Client: The target is the ATP-binding component of a bacterial leucine/isoleucine/valine ABC transporter.

Target sequence: MAHHPSDSGLRLKVEHIKKYFGTFPAVDDVSFEVRHGEVMAIIGPNGAGKTTVFNVLSGHMKPTSGHIYLDNVDIAGQKPHKVARLGIGRAFQTTNIFPSLTVLENVLSAVHTANRHTYRVWGLSERSVRKEAEHLLSLVNLTEHHGFPAGALSHGDQRALEIALALATSPKVLLLDEPTAGMSPYETQQTVELVRRIVAAQGLTVVLSEHDMEVVFGLADRITVMEAGRVLARGTPQEIRENPAVQRAYLGE

Starting nanobody, numbered sequentially: QVQLQESGGGLVQPGGSLRLSCAASGLTVYDANVGWFRQAPGKEREFVAMIIRGTVFTDYADSVKGRFTISRDNGKNTVYLQMDSLKPEDTAVYYCAAEYVTVDSDDPDGFYDSWGQGTQVTVSS

Predicted starting complex, target first:
């Protein structure tokens, strides 16, 4: 693969994505870019197309047209398992935790699945799988909870576990569906700090959807505002806050 | 096109050391599982060592654990195998291999394996 910039290059480039259900344009010509290590938030009212964009990015829906470049490789239309292994992880879409298994057993299962080919063909040892699982737990501060049933974790710790599961494929981009939904202010702060730590430690690029403006302004480097399946505006948090069209359409003025 | 080029093989005495290099092109070594296999005459190819994609974690065959060290230099896009305390049993052709994910693979999960041509390591008896 050709060299690409370590600090300023594009990690993800979404070009002219459309997704129609029959004649209904759920996503109608959406374009945006995300740089290496950047946290970008997608915000907008209900029905704006945010979930459809995430489903298209993750391979859960095939776009009607358009391109999705991950490190310059077009992944549009690939199936979810292949998209995950190509480097797009996703957390918080659905609960994928096995509540009766321990925290460690949940992560071991994800690492085994992510490395099934390597385990079978290259002889990856159980010790190495366990080392990787323990590392993932340390990234999300769950090492001391490794033996707890996952269902007994607090909401904040369950979010941390879900992130650890999504990291099992060593993604280049992590998609987060409303990462702080239903959380106390304390749990929200903990989740924000967790995401910041993982971004800093892993060089990870993040795209999140969120309704809580505190999370967006405290975490996102850039914001894409969607309305009715289209991009209404893009910019820094301050630029979006001051945008008259966004103020009228999203912020209730 | 992915290409893997091994170098560093040769003849050494028992107890000696060698460092093998695997320079990659068409592939970023950090984004792949990269490792070493070896094949002695009349034997099946066997796993030696690997470094796991997107991590610093390594794995080794029991027969080389403690004697061999795999490492990755992302700046040079190269993986190394430091082989210490070499034994006659280590005599083999050593192959660099990379396992990565590509849109072009026929595998449903996108996996593809690329192999180097090999480099001979001979430990005199």
């Amino acid at each position: 693969m050709a060299h690409h910039p370590s600090d300023s290059g594009l990690r993800l480039k979404v070009e002219h994505i459309k997704k129609y259900f029959g004649t209904f344009p759920a996503v109608d010509d959406v374009s945006f870019e995300v740089r290496h290590g950047e946290v970008m938030a997608i915000i907008g009212p209900n029905g704006a197309g945010k979930t459809t964009v995430f489903n298209v990015l993750s391979g859960h829906m095939k776009p009607t047209s358009g391109h999705i470049y991950l490190d310059n490789v077009d992944i549009a239309g690939q199936k979810p398992h292949k998209v995950a292994r190509l480097g797009i992880g996703r957390a918080f879409q659905t609960t994928n935790i096995f509540p009766s298994l321990t925290v460690l057993e949940n992560v071991l299962s994800a690492v085994h699945t992510a490395n099934r080919h390597t385990y079978r063909v290259w002889g990856l040892s159980e010790r190495s799988v366990r080392k990787e699982a323990e590392h993932l737990l340390s990234l999300v501060n769950l090492t001391e909870h490794h033996g707890f049933p996952a269902g007994a974790l607090s909401h904040g710790d369950q979010r941390a576990l879900e992130i650890a599961l999504a990291l099992a494929t060593s993604p280049k981009v992590l998609l987060l569906d409303e990462p702080t939904a239903g959380m106390s202010p304390y749990e929200t702060q903990q989740t924000v700090e967790l995401v910041r730590r993982i971004v800093a430690a892993q060089g990870l690029t993040v795209v999140l959807s969120e309704h809580d403006m505190e999370v967006v302004f405290g975490l996102a480097d850039r914001i894409t505002v969607m309305e009715a399946g289209r991009v209404l505006a893009r910019g820094t948090p301050q630029e979006i806050r001051e945008n008259p069209a966004v103020q009228r359409a999203y912020l209730g003025e | 096109q992915v290409q893997l080029q091994e170098s560093g093989g040769g003849l050494v005495q028992p107890g000696g050391s060698l460092r093998l290099s695997c320079a990659a092109s068409g592939l970023t070594v950090y984004d792949a599982n990269v490792g070493w296999f070896r094949q002695a005459p009349g034997k099946e190819r066997e796993f030696v060592a690997m470094i796991i994609r997107g991590t610093v974690f390594t794995d080794y065959a029991d027969s080389v654990k403690g004697r061999f060290t795999i490492s990755r230099d992302n700046g040079k896009n190269t993986v190394y195998l430091q082989m210490d305390s070499l034994k006659p049993e280590d005599t083999a052709v050593y192959y660099c291999a990379a396992e990565y994910v590509t849109v072009d693979s026929d595998d449903p999960d996108g996996f593809y394996d690329s192999w180097g041509q090999g480099t001979q390591v001979t430990v005199s008896s």

Consultant: All structures and binding effects here are computed predictions, not measurements.

Client: Is binding predicted to be stronger or weaker with Gly26→Glu in the nanobody's CDR1?

Consultant: Neither; about equal. Neither residue makes steady contact with the target, so the added charge probably has no partner. The parent sequence stays.

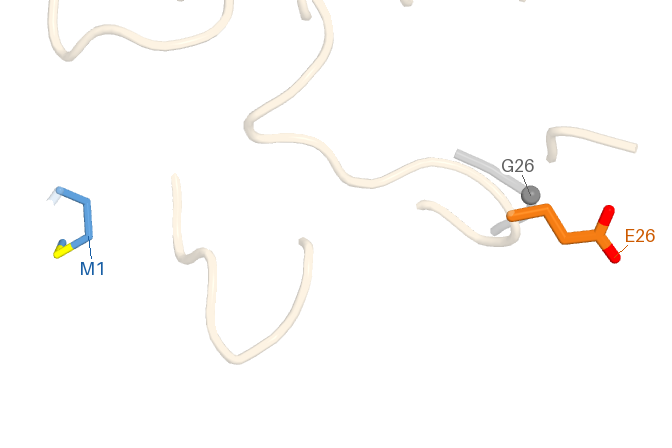
Gly26→Glu near target Met1, with the old residue in gray, the new in orange and the target in blue. The close-ups each come from a single predicted structure, whose polar contacts are dashed; the description keeps to bonds found in a majority of the models.

Client: In what direction, if any, would Val103→Gln in CDR3 move predicted binding?

Consultant: Downward. Valine rests against target Val73, Gln78 and Leu86, and its backbone hydrogen-bonds to target Lys82. The glutamine candidate has no reliable pose, so its contacts are unknown, but a longer, polar side chain may suit this largely greasy patch poorly. We keep valine.

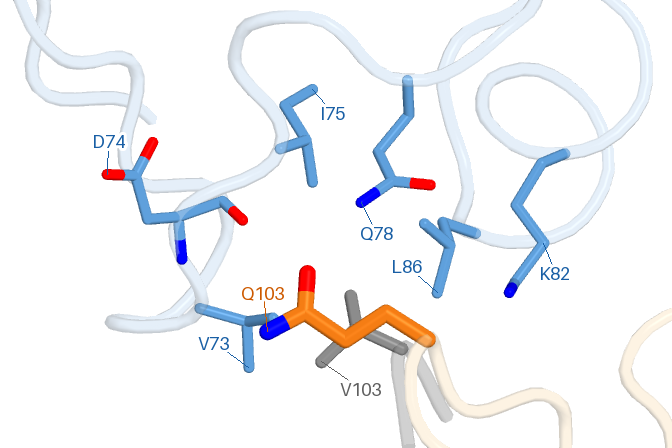
Val103→Gln with target Val73, Gln78, Lys82 and Leu86.

Client: Could Gly54→Asn in CDR2 boost affinity?

Consultant: Yes, the predicted gain is large. Glycine only grazes target Ser170, whereas asparagine hydrogen-bonds to that residue's backbone and packs against target Pro171, plausibly anchoring the loop. The pose also shifts: binder Asn33 meets target Trp122, and binder Phe47 and Met50 meet target Leu124, while Met50 and binder Asp59 give up some contacts. This becomes the parent sequence.

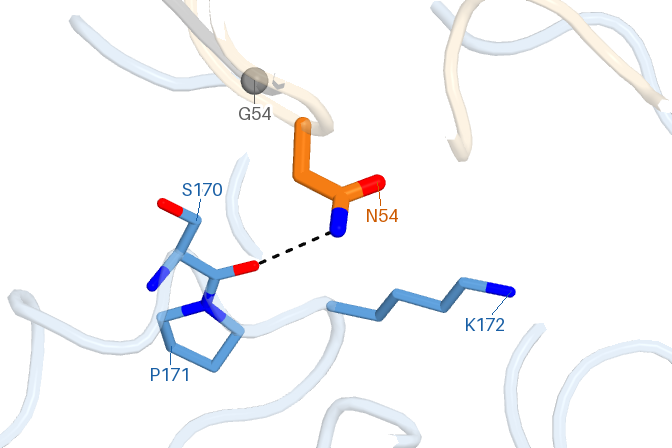
Gly54→Asn with target Ser170, Pro171 and Lys172.

Client: Stronger or weaker with Ile52→Asn and Asp59→Thr in CDR2, plus Val101→Gly in CDR3?

Consultant: Much weaker, by prediction. Asn52 trades packing on target Glu132 for a hydrogen bond. Thr59 loses aspartate's salt bridges to target Arg127 and Lys131 and its hydrogen bond to target Ser128. Gly101 gives up nearly all of valine's packing on target Lys82, Arg85 and Leu86. Either loss could matter, and we discard all three mutations.

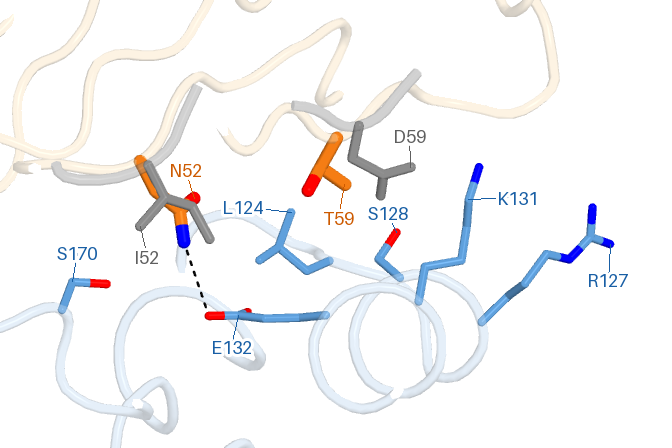
Asp59→Thr and Ile52→Asn with target Arg127, Ser128, Lys131 and Glu132.

Client: Which way would Val103→Pro move binding?

Consultant: It stays put in the prediction. Proline preserves the packing on target Val73 and Leu86 and adds a backbone hydrogen bond to target Gln78. Given the glutamine result, a compact nonpolar residue seems to be what counts here. The parent sequence retains valine.

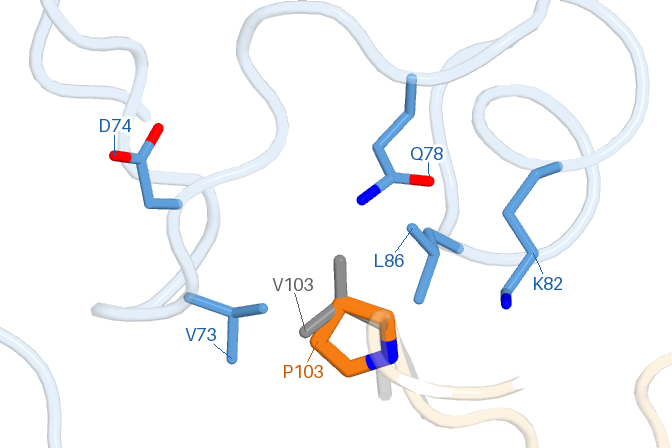
Val103→Pro with target Val73, Gln78 and Leu86.

Client: Could Phe57→Ile in CDR2, with Glu99→Ser and Phe111→His in CDR3, raise affinity?

Consultant: No, they are expected to reduce it. Ile57 still touches target Lys131 and Glu132 but misses His135. Ser99 holds target Thr118 and Trp122 but lets go of His117, and His111 loses phenylalanine's packing on target Arg85. Binder Arg53 also loses backbone partners on the target. Smaller side chains may cover too little surface, though no single mutation can be blamed. None is kept.

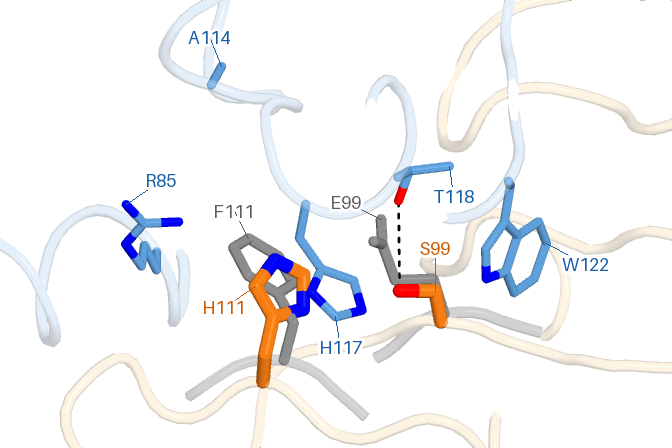
Glu99→Ser and Phe111→His with target Arg85, His117, Thr118 and Trp122.

Client: Is binding stronger or weaker with Thr28→Gln in CDR1 and Ala97→Trp, Glu99→Leu and Thr102→Tyr in CDR3?

Consultant: The prediction is weaker. Position 28 has no lasting contact either way, and Trp97 adds packing on target Thr118 and Val121. However, Leu99 cannot make glutamate's hydrogen bonds to target His117 and Thr118, and Tyr102 loses a backbone bond to target Lys82. The added bulk may not repay those polar contacts. The parent sequence stands.

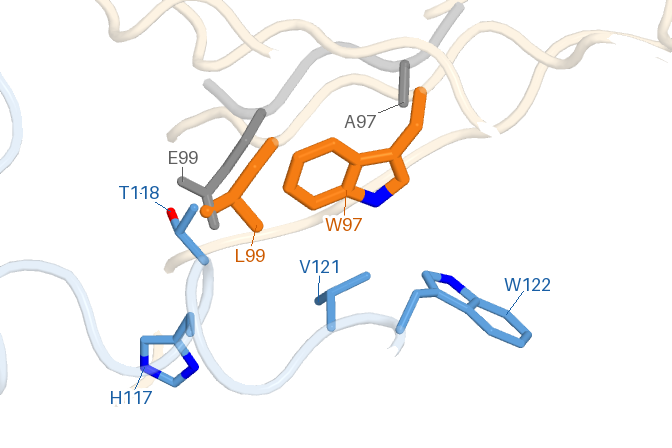
Glu99→Leu and Ala97→Trp with target His117, Thr118, Val121 and Trp122.

Client: Where would Thr58→Trp in CDR2 take binding?

Consultant: Down, as modelled. Threonine's backbone hydrogen-bonds to target Lys131, which tryptophan merely brushes, and binder Ile52 comes off target Glu132. The large ring may unsettle the loop without finding a partner of its own. Threonine stays.

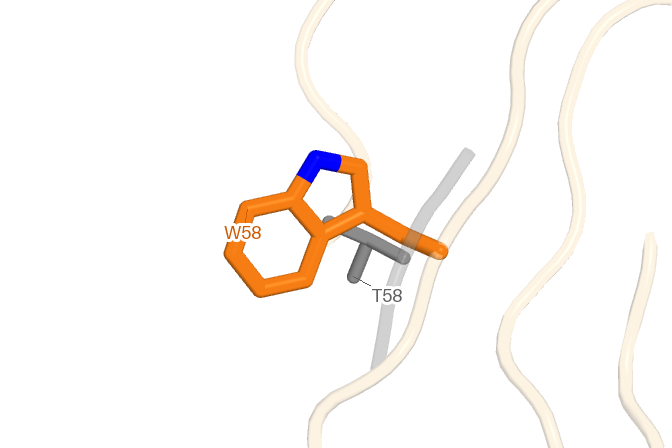
Thr58→Trp, with no target residue near enough to be drawn.

Client: Could Thr55→Ser and Val56→Thr in CDR2, with Val101→Pro in CDR3, boost binding?

Consultant: Yes, a gain is predicted. Ser55 touches target Gln202 more lightly than threonine does, but Thr56 adds a hydroxyl to a valine-like shape and hydrogen-bonds to that glutamine. Pro101 keeps the packing on target Arg85 and Leu86, loses it on Lys82, and may stiffen the loop. Which mutation helps is unresolved; all three enter the parent sequence.

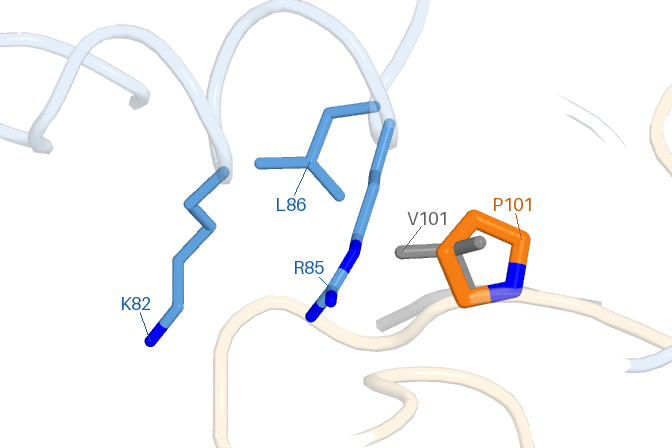
Val101→Pro with target Lys82, Arg85 and Leu86.

Client: Stronger or weaker for Asp107→Glu in CDR3?

Consultant: The computed binding is about equal. Aspartate only skims target Arg85, and glutamate, with the same charge and a longer reach, finds no stable contact. We leave the parent sequence alone.

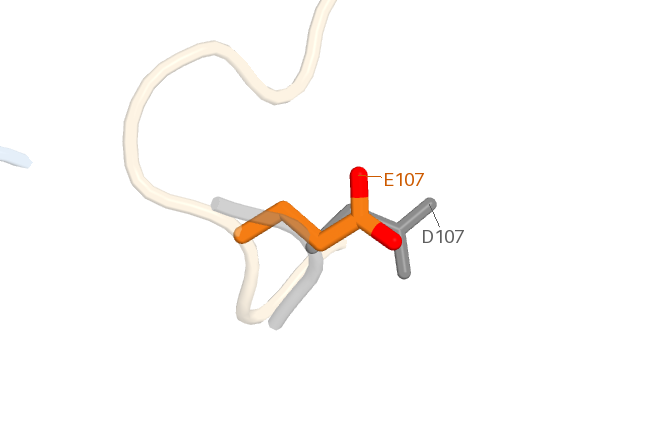
Asp107→Glu, with no target residue within drawing range.

Client: In what direction would Glu99→Asn, Thr102→Asp, Asp107→Glu and Phe111→Trp, all in CDR3, move binding?

Consultant: Upward, the prediction says. Asn99 releases target His117 but keeps a hydrogen bond to Thr118 and packing on Trp122. Trp111 lays a broader ring against target Arg85 and His117. The backbones of binder Asp102, Glu107 and Ser105 now hydrogen-bond to that arginine, while binder Asp109 loses its bond to it. Since Asp107→Glu alone makes little difference, the gain probably needs at least one other mutation. All four join the parent sequence.

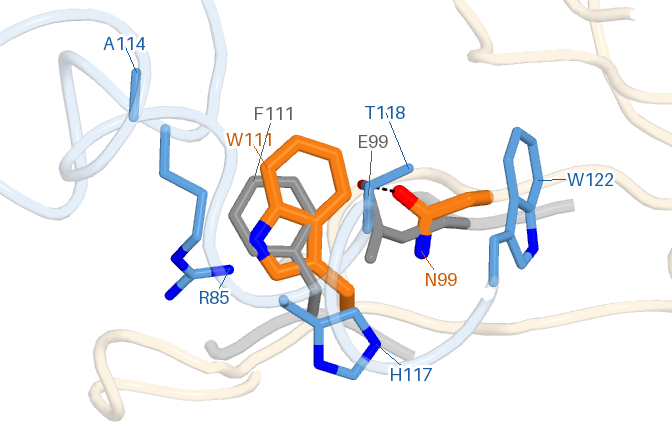
Glu99→Asn and Phe111→Trp with target Arg85, His117, Thr118 and Trp122.

Client: Could Val34→Met in CDR1 improve affinity?

Consultant: No, predicted binding stays level. Both residues make only glancing contact with target Trp122, so the extra length seems to add nothing. Valine remains.

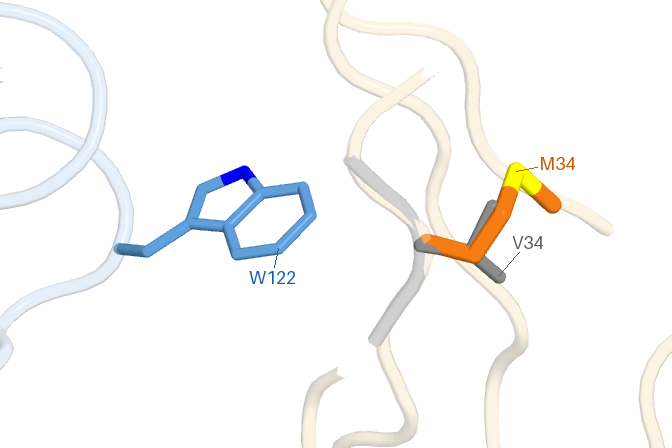
Val34→Met with target Trp122.

Client: Stronger or weaker with Ile52→Glu and Arg53→Gln in CDR2, plus Trp111→Leu in CDR3?

Consultant: Far weaker in the model. Glu52 hydrogen-bonds to target Ser170 but brings a negative charge close to target Glu132. Gln53 loses arginine's hydrogen bonds to the backbone of target Arg85 and Thr169. Leu111 keeps tryptophan's partners with a smaller surface. Repulsion and lost anchoring are plausible causes, though inseparable here. The candidate is dropped.

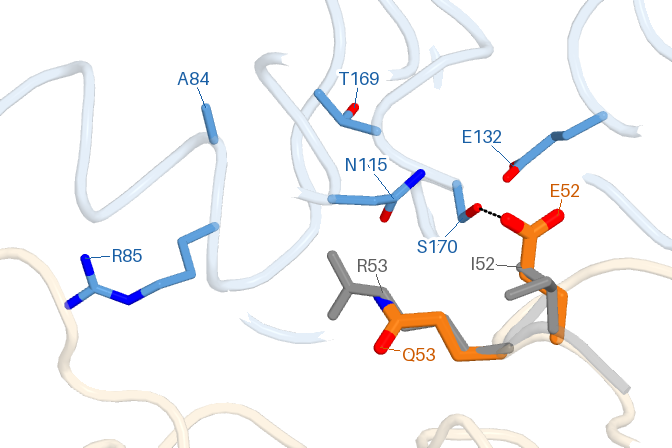
Arg53→Gln and Ile52→Glu with target Arg85, Glu132, Thr169 and Ser170.

Client: How would Arg53→Leu, Ser55→His and Phe57→Val in CDR2, with Ala97→Tyr in CDR3, shift binding?

Consultant: Steeply downward, by prediction, and no dependable pose emerges to explain it. Leucine cannot supply Arg53's side-chain hydrogen bonds, and valine lacks Phe57's broad ring. Histidine adds bulk near target His135 and Gln202, as tyrosine does where alanine meets target Trp122. Any of these might contribute. We keep the parent sequence.

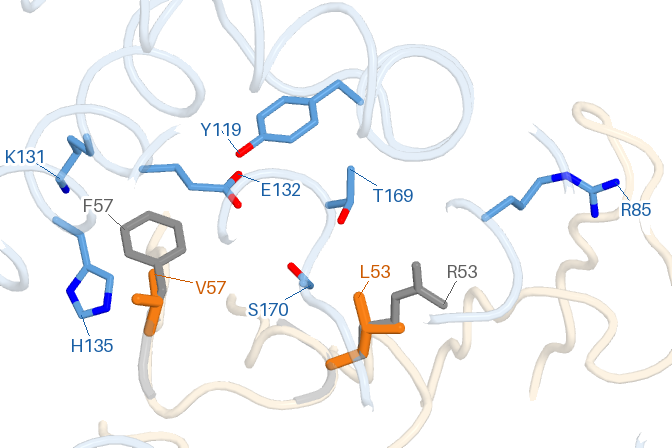
Phe57→Val and Arg53→Leu, overlaid on the parent's pose, with target Arg85, Lys131, Glu132, His135 and Thr169.

Client: Could Tyr30→Leu and Asp31→Ala in CDR1, with Met50→Val and Thr56→Arg in CDR2, boost affinity?

Consultant: No, they likely reduce the computed affinity. Leu30 loses tyrosine's hydrogen bond to the backbone of target Gln202, Ala31 loses the salt bridge to target Arg11, and Val50 reaches target Trp122 but no longer Leu124. Arg56 gains packing and a hydrogen bond at target Ala201 but forfeits threonine's side-chain bond to Gln202. The losses appear to dominate, so none carries forward.

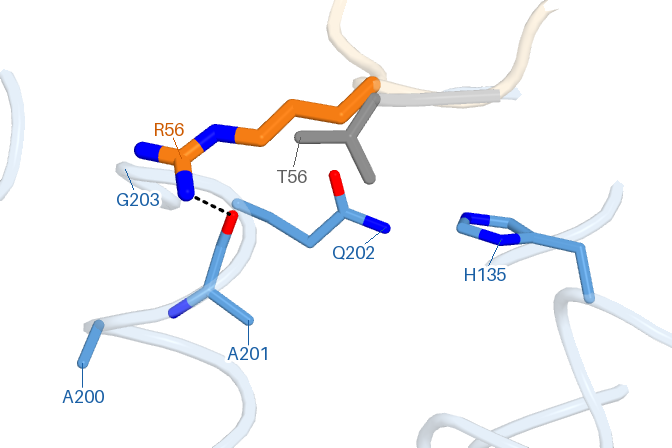
Thr56→Arg with target Ala201 and Gln202.

Client: Is binding stronger or weaker with Phe57→Thr in CDR2, plus Asp109→Ala and Gly110→Gln in CDR3?

Consultant: It is predicted to be much weaker. Thr57 hydrogen-bonds to target Glu132 and His135 but loses the ring's packing on Lys131 and His135. Position 109 makes little contact either way. Gln110 loses glycine's backbone bond to target Arg85, perhaps because the loop needs glycine's flexibility. Every candidate replacing Phe57 fares worse, though always alongside other mutations. The parent sequence holds.

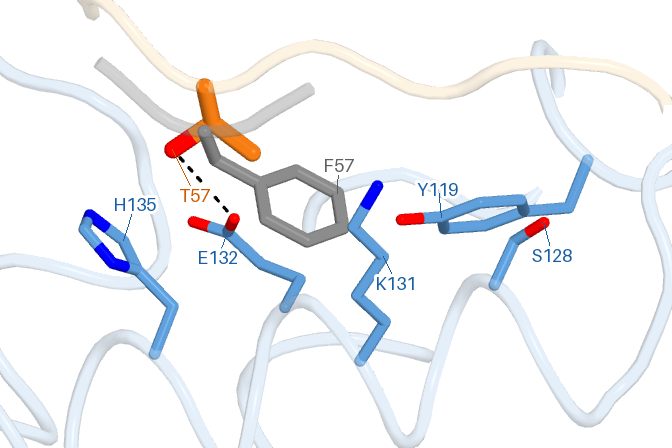
Phe57→Thr with target Lys131, Glu132 and His135.

Client: Which way would Asp31→Arg move binding?

Consultant: Downward, as predicted. Aspartate forms a salt bridge with target Arg11 and packs on Lys172, despite the nearby target Asp71. Arginine pairs with Asp71 instead, but puts a positive charge beside both basic residues. The site seems to prefer an acid, so aspartate stays.

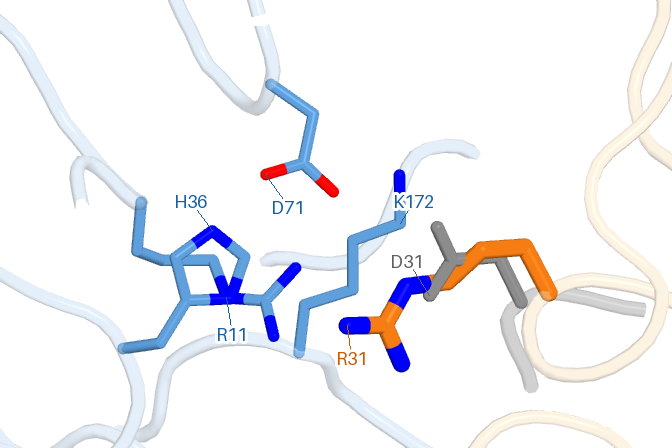
Asp31→Arg with target Arg11, Asp71 and Lys172.

Client: Which design comes out best overall?

Consultant: The one carrying Gly54→Asn, Thr55→Ser, Val56→Thr, Glu99→Asn, Val101→Pro, Thr102→Asp, Asp107→Glu and Phe111→Trp. It is predicted to bind far better than the starting nanobody, with a confidently modelled interface.

Its sequence is: QVQLQESGGGLVQPGGSLRLSCAASGLTVYDANVGWFRQAPGKEREFVAMIIRNSTFTDYADSVKGRFTISRDNGKNTVYLQMDSLKPEDTAVYYCAANYPDVDSDEPDGWYDSWGQGTQVTVSS

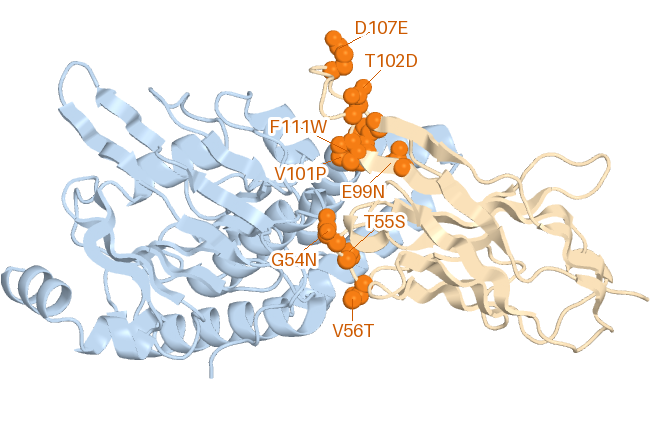
The whole final complex, with the target pale blue, the binder pale orange and side chains differing from the start as orange spheres.

Client: What does this target want from a binder?

Consultant: In CDR2, the predictions favor side chains that hydrogen-bond to the target's backbone: Asn54 at target Ser170, the clearest single gain, and Arg53 at target Arg85 and Thr169. They also favor a small hydroxyl at 56 for target Gln202 and an aromatic ring at 57 against target Lys131, Glu132 and His135. Acids at binder positions 31 and 59 suit target Arg11 and Lys131, respectively.

Target Trp122 and Leu124 take nonpolar cover from binder Phe37, Phe47 and Met50, while binder Asn33 and Asn99 hydrogen-bond to target Thr118. In CDR3, the favored arrangement has compact nonpolar residues at 101 and 103 on target Leu86, an aromatic at 111 against target Arg85 and His117, and a backbone that wraps that arginine in hydrogen bonds.

The predictions argue against arginine at 31, tryptophan at 58 and glutamine at 103. Less certainly, since these mutations come in groups, they disfavor an acid at 52, bulk at 97, and replacing Arg53, Phe57 or Gly110.